Side-chain changes in a nanobody against a pyridoxamine 5'-phosphate oxidase domain protein

The chemical problem at this site is to cover a mixed surface, where nonpolar side chains on strands and a helix lie beside charged and amide groups that are costly to bury without a partner. The target is a pyridoxamine 5'-phosphate oxidase N-terminal domain-containing protein from Actinomycetota, and the binder is a 121-residue nanobody.

Target sequence: MFDPAVRFTQSPVARLATVTPEGIPHVVPVVFAVDNDLIFTAVDAKPKSTRRLRRLTNIERTPQVSLLVDHYDDDWTQLWWVRADGVAQIHPAGAVLHTGYRLLRAKYAQYQSVLLDGPVICVAVRRWSSWHA

Starting design: QVQLVESGGGVVQPGRSLRLSCAASGFIFSIAAMGWYRQAPGKQRELVASIIFNNRDTNYADSVKGRFTISRDNSKNTMYLQMNSLKPEDTAVYYCAKPLGLTRPNEADYWGQGTQVTVSS

Structure prediction before any mutation:
């Protein structure tokens, strides 16, 4: 009935948690694609923003990350969440980048018109956690 | 075409060391979760050590912690298992494998043919 892997994979947005060099939590929404225990998300190369550079700096210093997807409904018997805890790498070029782009384009039709030209974050999941009502 | 080729097995006395190597080809090695497994006679195959991305992201079975070290060299597409302080209980065929992921260690896409390690006095 409740399949955490399916619920996570099919969700359109996750919340990516990273830690700043100062030890402060940082959380942003991301679109993402899943291949087994690998999660891929792209960083927008434009426009330039210190907040967008922040997650890359965070991962370079502290590669441990979490991604959360959840479902809210006013009928609280329908609530659930799924979290991936893992280790991230940044890929600005090469085969991993192109794998990430291919998977993202397959999941999000918007990438047919929205440019993918920034680095890809690849997360290797160490643990899946979930809850459902 | 995926290939995993183990080497470095042999017969050693208790307390000695061996180093196993696994040469990999046919996939993006640097992001693949990789593992060393072993199967002793009459036993189920068990995970010994696993590694993702780099040499800081490792995990070990309790029976080998502090004695075995898994590592990888992504520039050579090679994974290693340094086995120190070997015991007779470590006698097994050792396999390298590419599991589907660290959360599913008994489900592997690809397995090597294995290399025998025998620890006897």
């Amino acid at each position: 009935m409740f399949d955490p892997a399916v619920r996570f994979t099919q969700s359109p947005v996750a919340r990516l948690a990273t830690v700043t060099p100062e030890g402060i939590p940082h959380v942003v929404p991301v679109v993402f694609a899943v291949d087994n225990d690998l999660i891929f998300t792209a960083v927008d190369a434009k426009p330039k923003s210190t907040r967008r550079l922040r997650r890359l700096t965070n991962i370079e210093r502290t590669p441990q990350v979490s991604l959360l997807v959840d479902h809210y409904d006013d009928d609280w018997t329908q609530l659930w969440w799924v979290r991936a805890d893992g280790v991230a790498q940044i890929h600005p070029a090469g085969a991993v980048l192109h794998t990430g782009y291919r998977l993202l384009r397959a999941k999000y039709a918007q990438y047919q018109s929205v440019l993918l030209d920034g680095p890809v974050i690849c997360v290797a999941v160490r643990r899946w956690s979930s809850w459902h009502a | 075409q995926v290939q995993l080729v183990e080497s470095g097995g042999g017969v050693v006395q208790p307390g000695r060391s061996l180093r196993l190597s696994c040469a990999a080809s046919g996939f993006i090695f640097s992001i693949a979760a990789m593992g060393w497994y072993r199967q002793a006679p009459g036993k189920q195959r068990e995970l010994v050590a696993s590694i993702i991305f780099n040499n800081r992201d490792t995990n070990y079975a309790d029976s080998v912690k502090g004695r075995f070290t898994i590592s990888r060299d992504n520039s050579k597409n090679t994974m290693y298992l340094q086995m120190n302080s070997l015991k007779p209980e470590d006698t097994a065929v050792y396999y390298c494998a590419k599991p589907l992921g660290l959360t599913r260690p008994n489900e592997a896409d690809y397995w090597g043919q294995g290399t025998q390690v025998t620890v006897s006095s």

Every verdict on binding comes from a computed assessment of a predicted structure, and nothing is measured.

At the start, the binder's CDR1 loop sets Ile28 against target Ala95, and Ile31 against target Leu38 and Val96. In CDR2, Ile52 and Phe53 cover the target's strands while Asp57 pairs with target Arg126. CDR3 forms hydrogen bonds to the target loop bearing Asn36 and Asp37. Each round alters the working design, the best so far, and is judged against it.

In round 1, the Ile52→Asp + Phe53→His variant is predicted to lose much of its affinity. Binder Ile52 normally rests on target Val87, Ala124 and Arg126, and Phe53 on target Val87, Gln89, Cys122 and Ala124. The variant cannot be placed reliably, but a charge and a polar ring probably suit this largely nonpolar patch poorly.

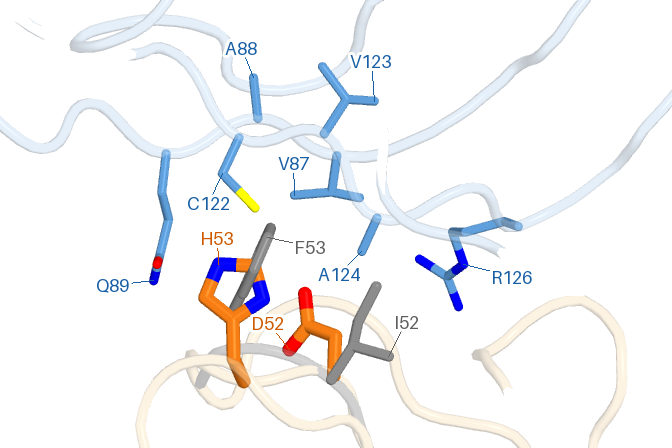
Ile52→Asp + Phe53→His is laid onto the earlier pose near target Val87, Gln89, Ala124 and Arg126, with old side chains gray, new ones orange and target residues blue. Each close-up shows one of several predicted models, with close polar atoms joined by dashes; the description keeps to bonds found in a majority of the models.

Round 2, Ile31→Met + Phe53→Ser, is worth a look because it sharply impairs predicted binding. The new contacts are uncertain. Serine gives up the ring that covers the strands, and methionine brings flexibility where a branched side chain meets target Leu38 and Val96. Either could be costly.

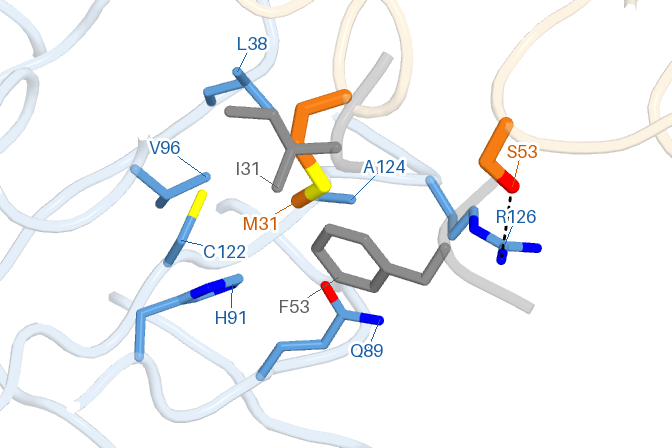
Ile31→Met + Phe53→Ser is shown with target Leu38, Gln89, Val96, Cys122 and Ala124.

Round 3 changes the binder by Ile52→Leu + Gly101→Gln. What follows for predicted binding is impairment. Leucine reshapes the nonpolar side chain facing target Val87 and Ala124, while glutamine adds bulk where glycine just grazes target Asp37. With no dependable model of the complex, neither change can be singled out.

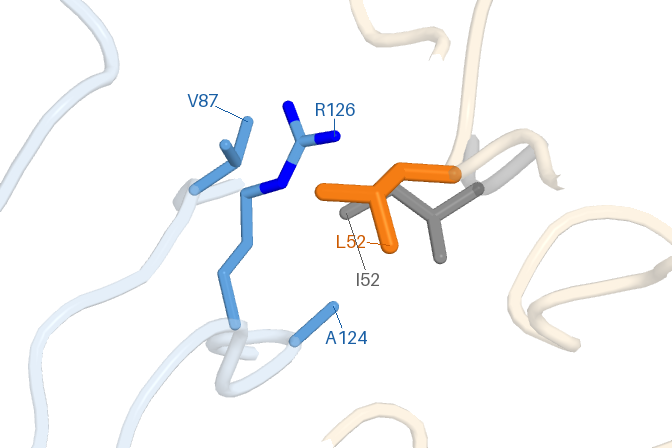
Ile52→Leu is shown with target Val87, Ala124 and Arg126.

The Gly101→Thr + Arg104→Gln variant of round 4 is expected to bind far more weakly, and its placement is unresolved. It replaces the arginine that hydrogen-bonds to target Asn36, and threonine may restrict a CDR3 backbone shape that glycine allows.

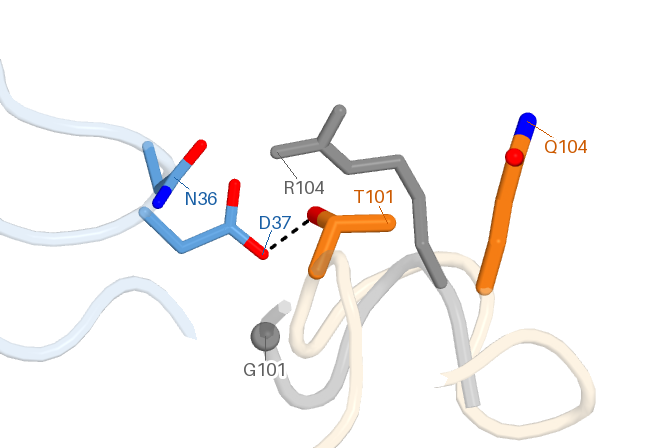
Gly101→Thr + Arg104→Gln appears beside target Asn36 and Asp37.

Round 5, Asp57→Met + Thr58→Glu, deserves attention because it greatly weakens computed binding. Methionine cannot keep the salt bridge from binder Asp57 to target Arg126. An acid at neighbouring position 58, where threonine only brushes that arginine, apparently does not compensate, though the variant's geometry is uncertain.

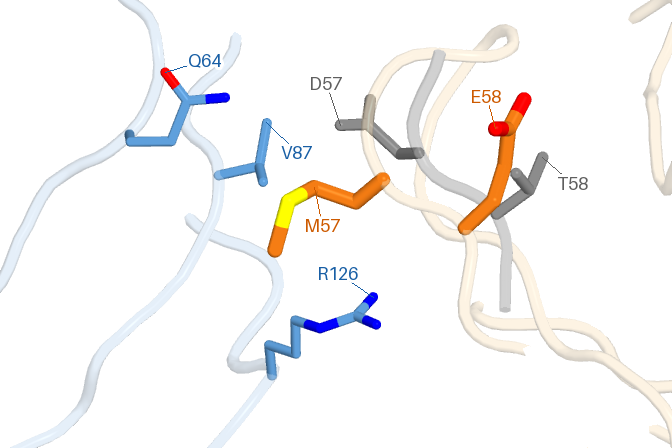
Asp57→Met + Thr58→Glu appears with target Gln64, Val87 and Arg126.

Round 6 introduces Ile28→Phe + Asn54→Leu. The predicted result is a large loss of binding, with no trustworthy arrangement of the partners. A ring may fit poorly where isoleucine meets target Ala95 on the helix, and leucine removes a polar group at the fringe of target Gln89.

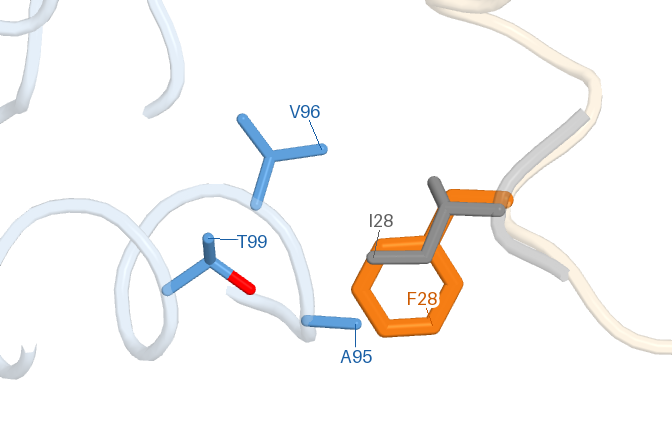
Ile28→Phe is laid onto the earlier pose beside target Ala95, Val96 and Thr99.

In round 7, the Ile31→His variant is predicted to have far lower affinity. Its contacts cannot be assigned, but this lone change shows that binder position 31 matters. Target Leu38 and Val96 likely favor an aliphatic partner over a flat, polar ring.

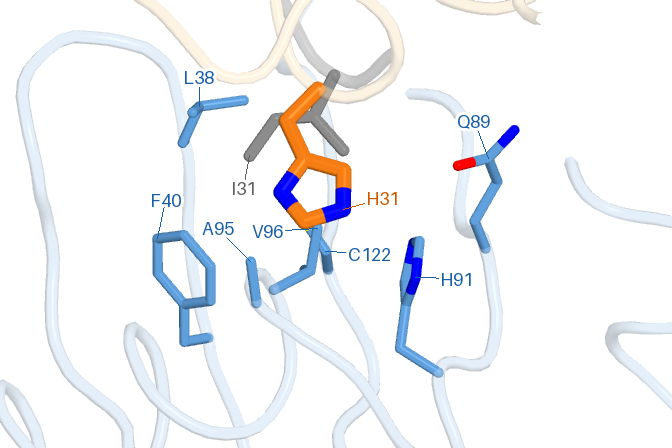
Ile31→His is laid onto the earlier pose among target Leu38, Phe40, Val96 and Cys122.

Round 8, Phe53→His + Arg104→Ser, is of interest because it severely impairs modelled binding. Histidine offers the strands a more polar ring, and serine is probably too short to reach target Asn36. No reliable pose emerges to distinguish these explanations.

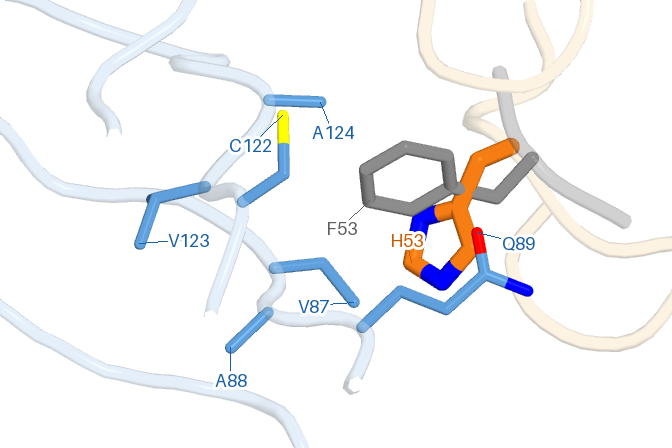
Phe53→His is shown with target Val87, Gln89, Cys122 and Ala124.

In round 9 the binder is changed by Leu102→Val. What follows is an enhancement of predicted binding. The position trades a backbone hydrogen bond with target Asp37 for contact with target Arg126. The shorter, branched side chain may seat CDR3 more comfortably, although the exchange alone does not explain the gain. Val102 joins the working design.

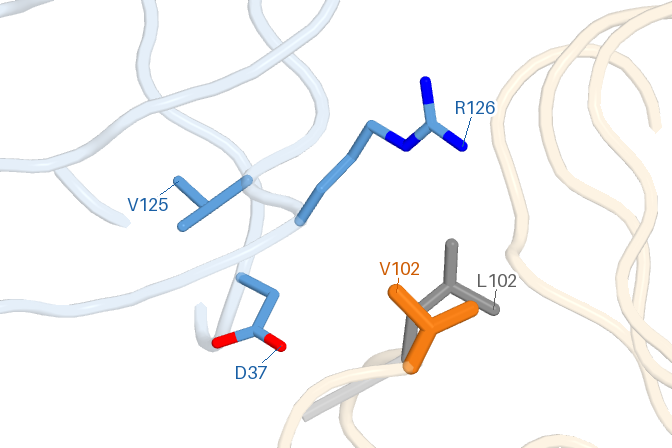
Leu102→Val is shown with target Asp37, Val125 and Arg126.

The Phe53→Trp variant of round 10 is expected to lose affinity. In the working design, the phenyl ring lies across target Val87, Ala88, Gln89, Cys122 and Ala124. The tryptophan version has no clear placement, which suggests that ring size matters as well as aromatic character.

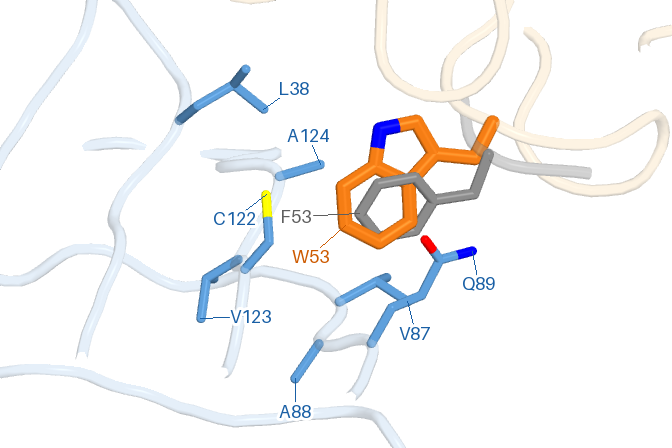
Phe53→Trp appears with target Leu38, Val87, Gln89, Cys122 and Ala124.

Round 11, Ser30→Glu, merits a look because it improves predicted binding. Serine has no lasting contact with the target, whereas glutamate reaches target Val96. Binder Ile31 also gains contact with target Phe40, while Ile52 slips off target Val87. Since the new partner is nonpolar, glutamate's length may matter more than its charge. Glu30 is carried forward.

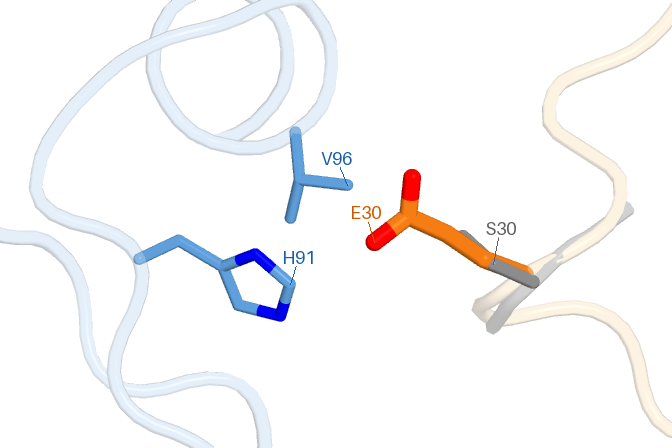
Ser30→Glu appears beside target His91 and Val96.

Round 12 brings Ile28→Thr + Phe53→Val. Computed binding falls steeply, and the complex is poorly defined. Both side chains shrink, so the likely cost is lost nonpolar coverage of target Ala95, of the strands around Val87 and Ala124, or of both.

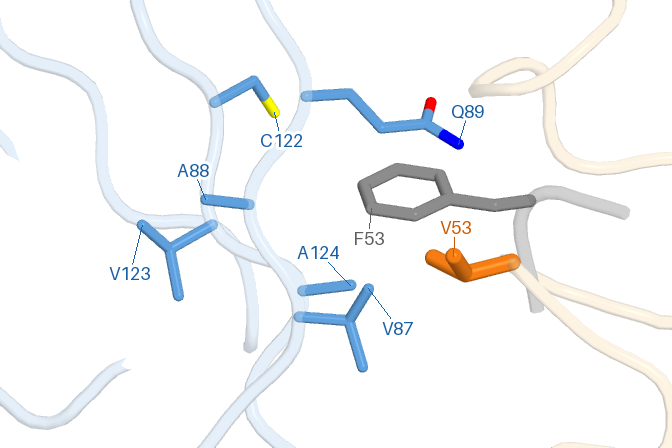
Phe53→Val is shown with target Val87, Gln89, Cys122 and Ala124.

In round 13, the Ile52→Leu + Leu100→Lys variant is predicted to gain a great deal of affinity. Binder Leu52 keeps contact with target Ala124 and Arg126 and regains Val87, while Lys100 lies against target Asn36 as leucine does. Elsewhere, binder Glu30 gains a backbone hydrogen bond to target Gln89, and Arg104 settles against target Asn36 and forms a salt bridge with Asp37. In exchange, binder Ile31 leaves target Phe40, and Phe53 leaves target Ala88 and Cys122.

Both changes enter the working design, and the credit cannot be divided. Leu52 also occurs in round 3, so that loss may stem from Gly101→Gln or from the different surrounding sequence.

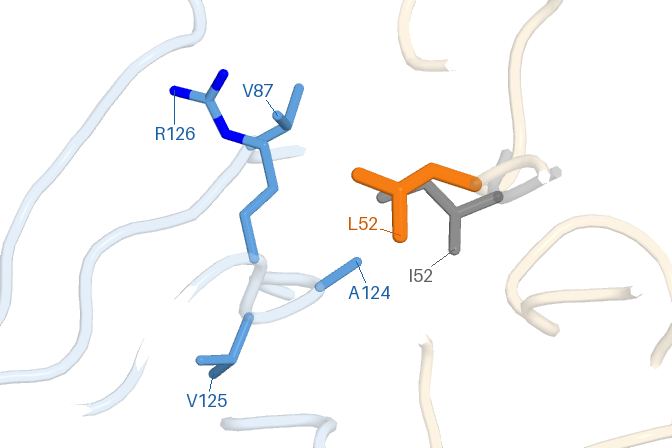
Ile52→Leu is shown with target Val87, Ala124, Val125 and Arg126.

Round 14, Leu52→Thr + Phe53→Ile, is instructive because it strongly impairs predicted binding. Threonine only skims target Arg126, and isoleucine retains just target Gln89, so neither covers Val87 or Ala124. Binder Glu30 also loses its hydrogen bond, and Arg104 its contact with target Asn36. The smaller pair seems unable to span the strand patch.

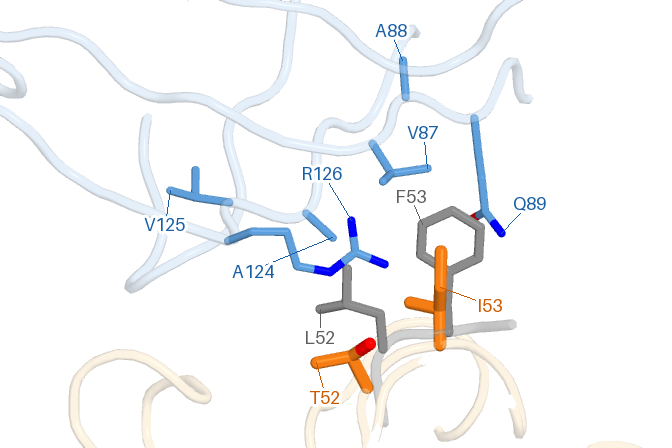
Leu52→Thr + Phe53→Ile appears with target Val87, Gln89, Ala124 and Arg126.

Round 15 alters the binder by Leu52→Trp. What follows for modelled binding is a large impairment. The indole touches target Ala124, Val125 and Arg126 but misses Val87. Binder Glu30 loses its bond to target Gln89, and Thr103 parts from target Val125, suggesting that the bulk displaces neighbouring loops.

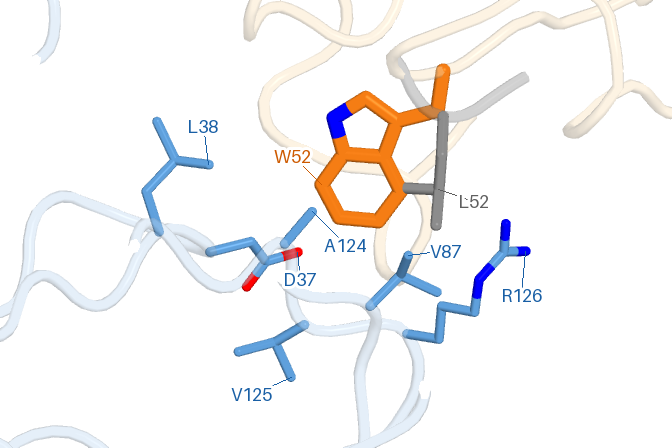
Leu52→Trp appears with target Val87, Ala124, Val125 and Arg126.

The Leu52→Thr + Val102→Ala variant of round 16 is expected to bind much more weakly. Threonine keeps none of leucine's contacts. Alanine makes a backbone hydrogen bond to target Asp37, where valine by now only grazes target Asp37, Val125 and Arg126. Binder Phe53 regains target Cys122 and Arg104 hydrogen-bonds to target Asn36, but binder Glu30, Ile31 and Lys100 lose their links to target Gln89, Cys122 and Asn36, respectively. The added bonds apparently cannot offset these losses, though neither change is isolated.

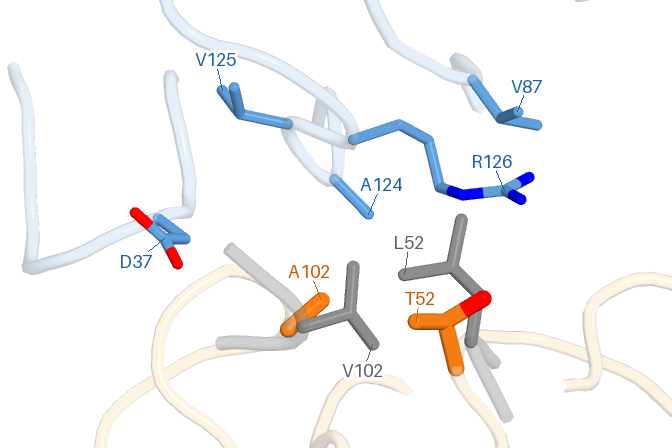
Leu52→Thr + Val102→Ala is shown with target Asp37, Val87, Ala124, Val125 and Arg126.

The best design overall is that of round 13, carrying Ser30→Glu + Ile52→Leu + Leu100→Lys + Leu102→Val. Its interface is modelled with confidence, and its predicted binding is far better than that of the start.

Final design: QVQLVESGGGVVQPGRSLRLSCAASGFIFEIAAMGWYRQAPGKQRELVASILFNNRDTNYADSVKGRFTISRDNSKNTMYLQMNSLKPEDTAVYYCAKPKGVTRPNEADYWGQGTQVTVSS

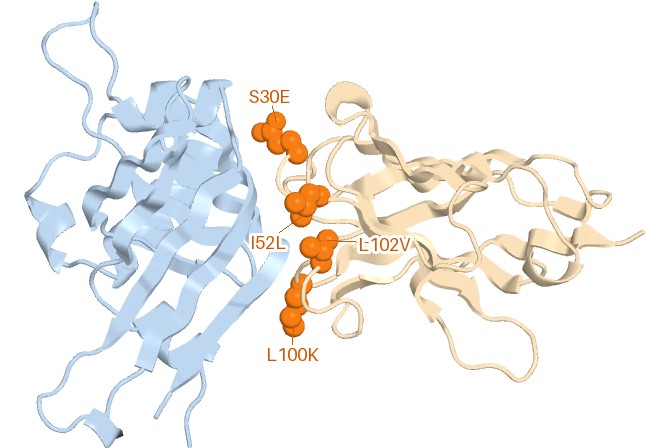
The whole final complex has the target in pale blue and the binder in pale orange, with side chains that differ from the start as orange spheres.

The predictions favor a binder with a closely fitted nonpolar centre: Leu52 and Phe53 over target Val87 and Ala124, Ile31 against target Leu38, Val96 and Cys122, and Ile28 on target Ala95. Around it they favor Glu30 reaching target Val96 and Gln89, a compact Val102, and Thr103 and Arg104 supplying polar partners for target Asp37. Support for binder Ile28, Asp57, Lys100, Gly101 and Arg104 comes from paired changes, and for Thr103 from contacts alone. The predictions argue against polar replacements at binder positions 31, 52 and 53, and against smaller side chains at 52 and 53, although most of these come in pairs too. Tryptophan is disfavored on its own at both 52 and 53, so this surface appears to want matching shape more than added bulk.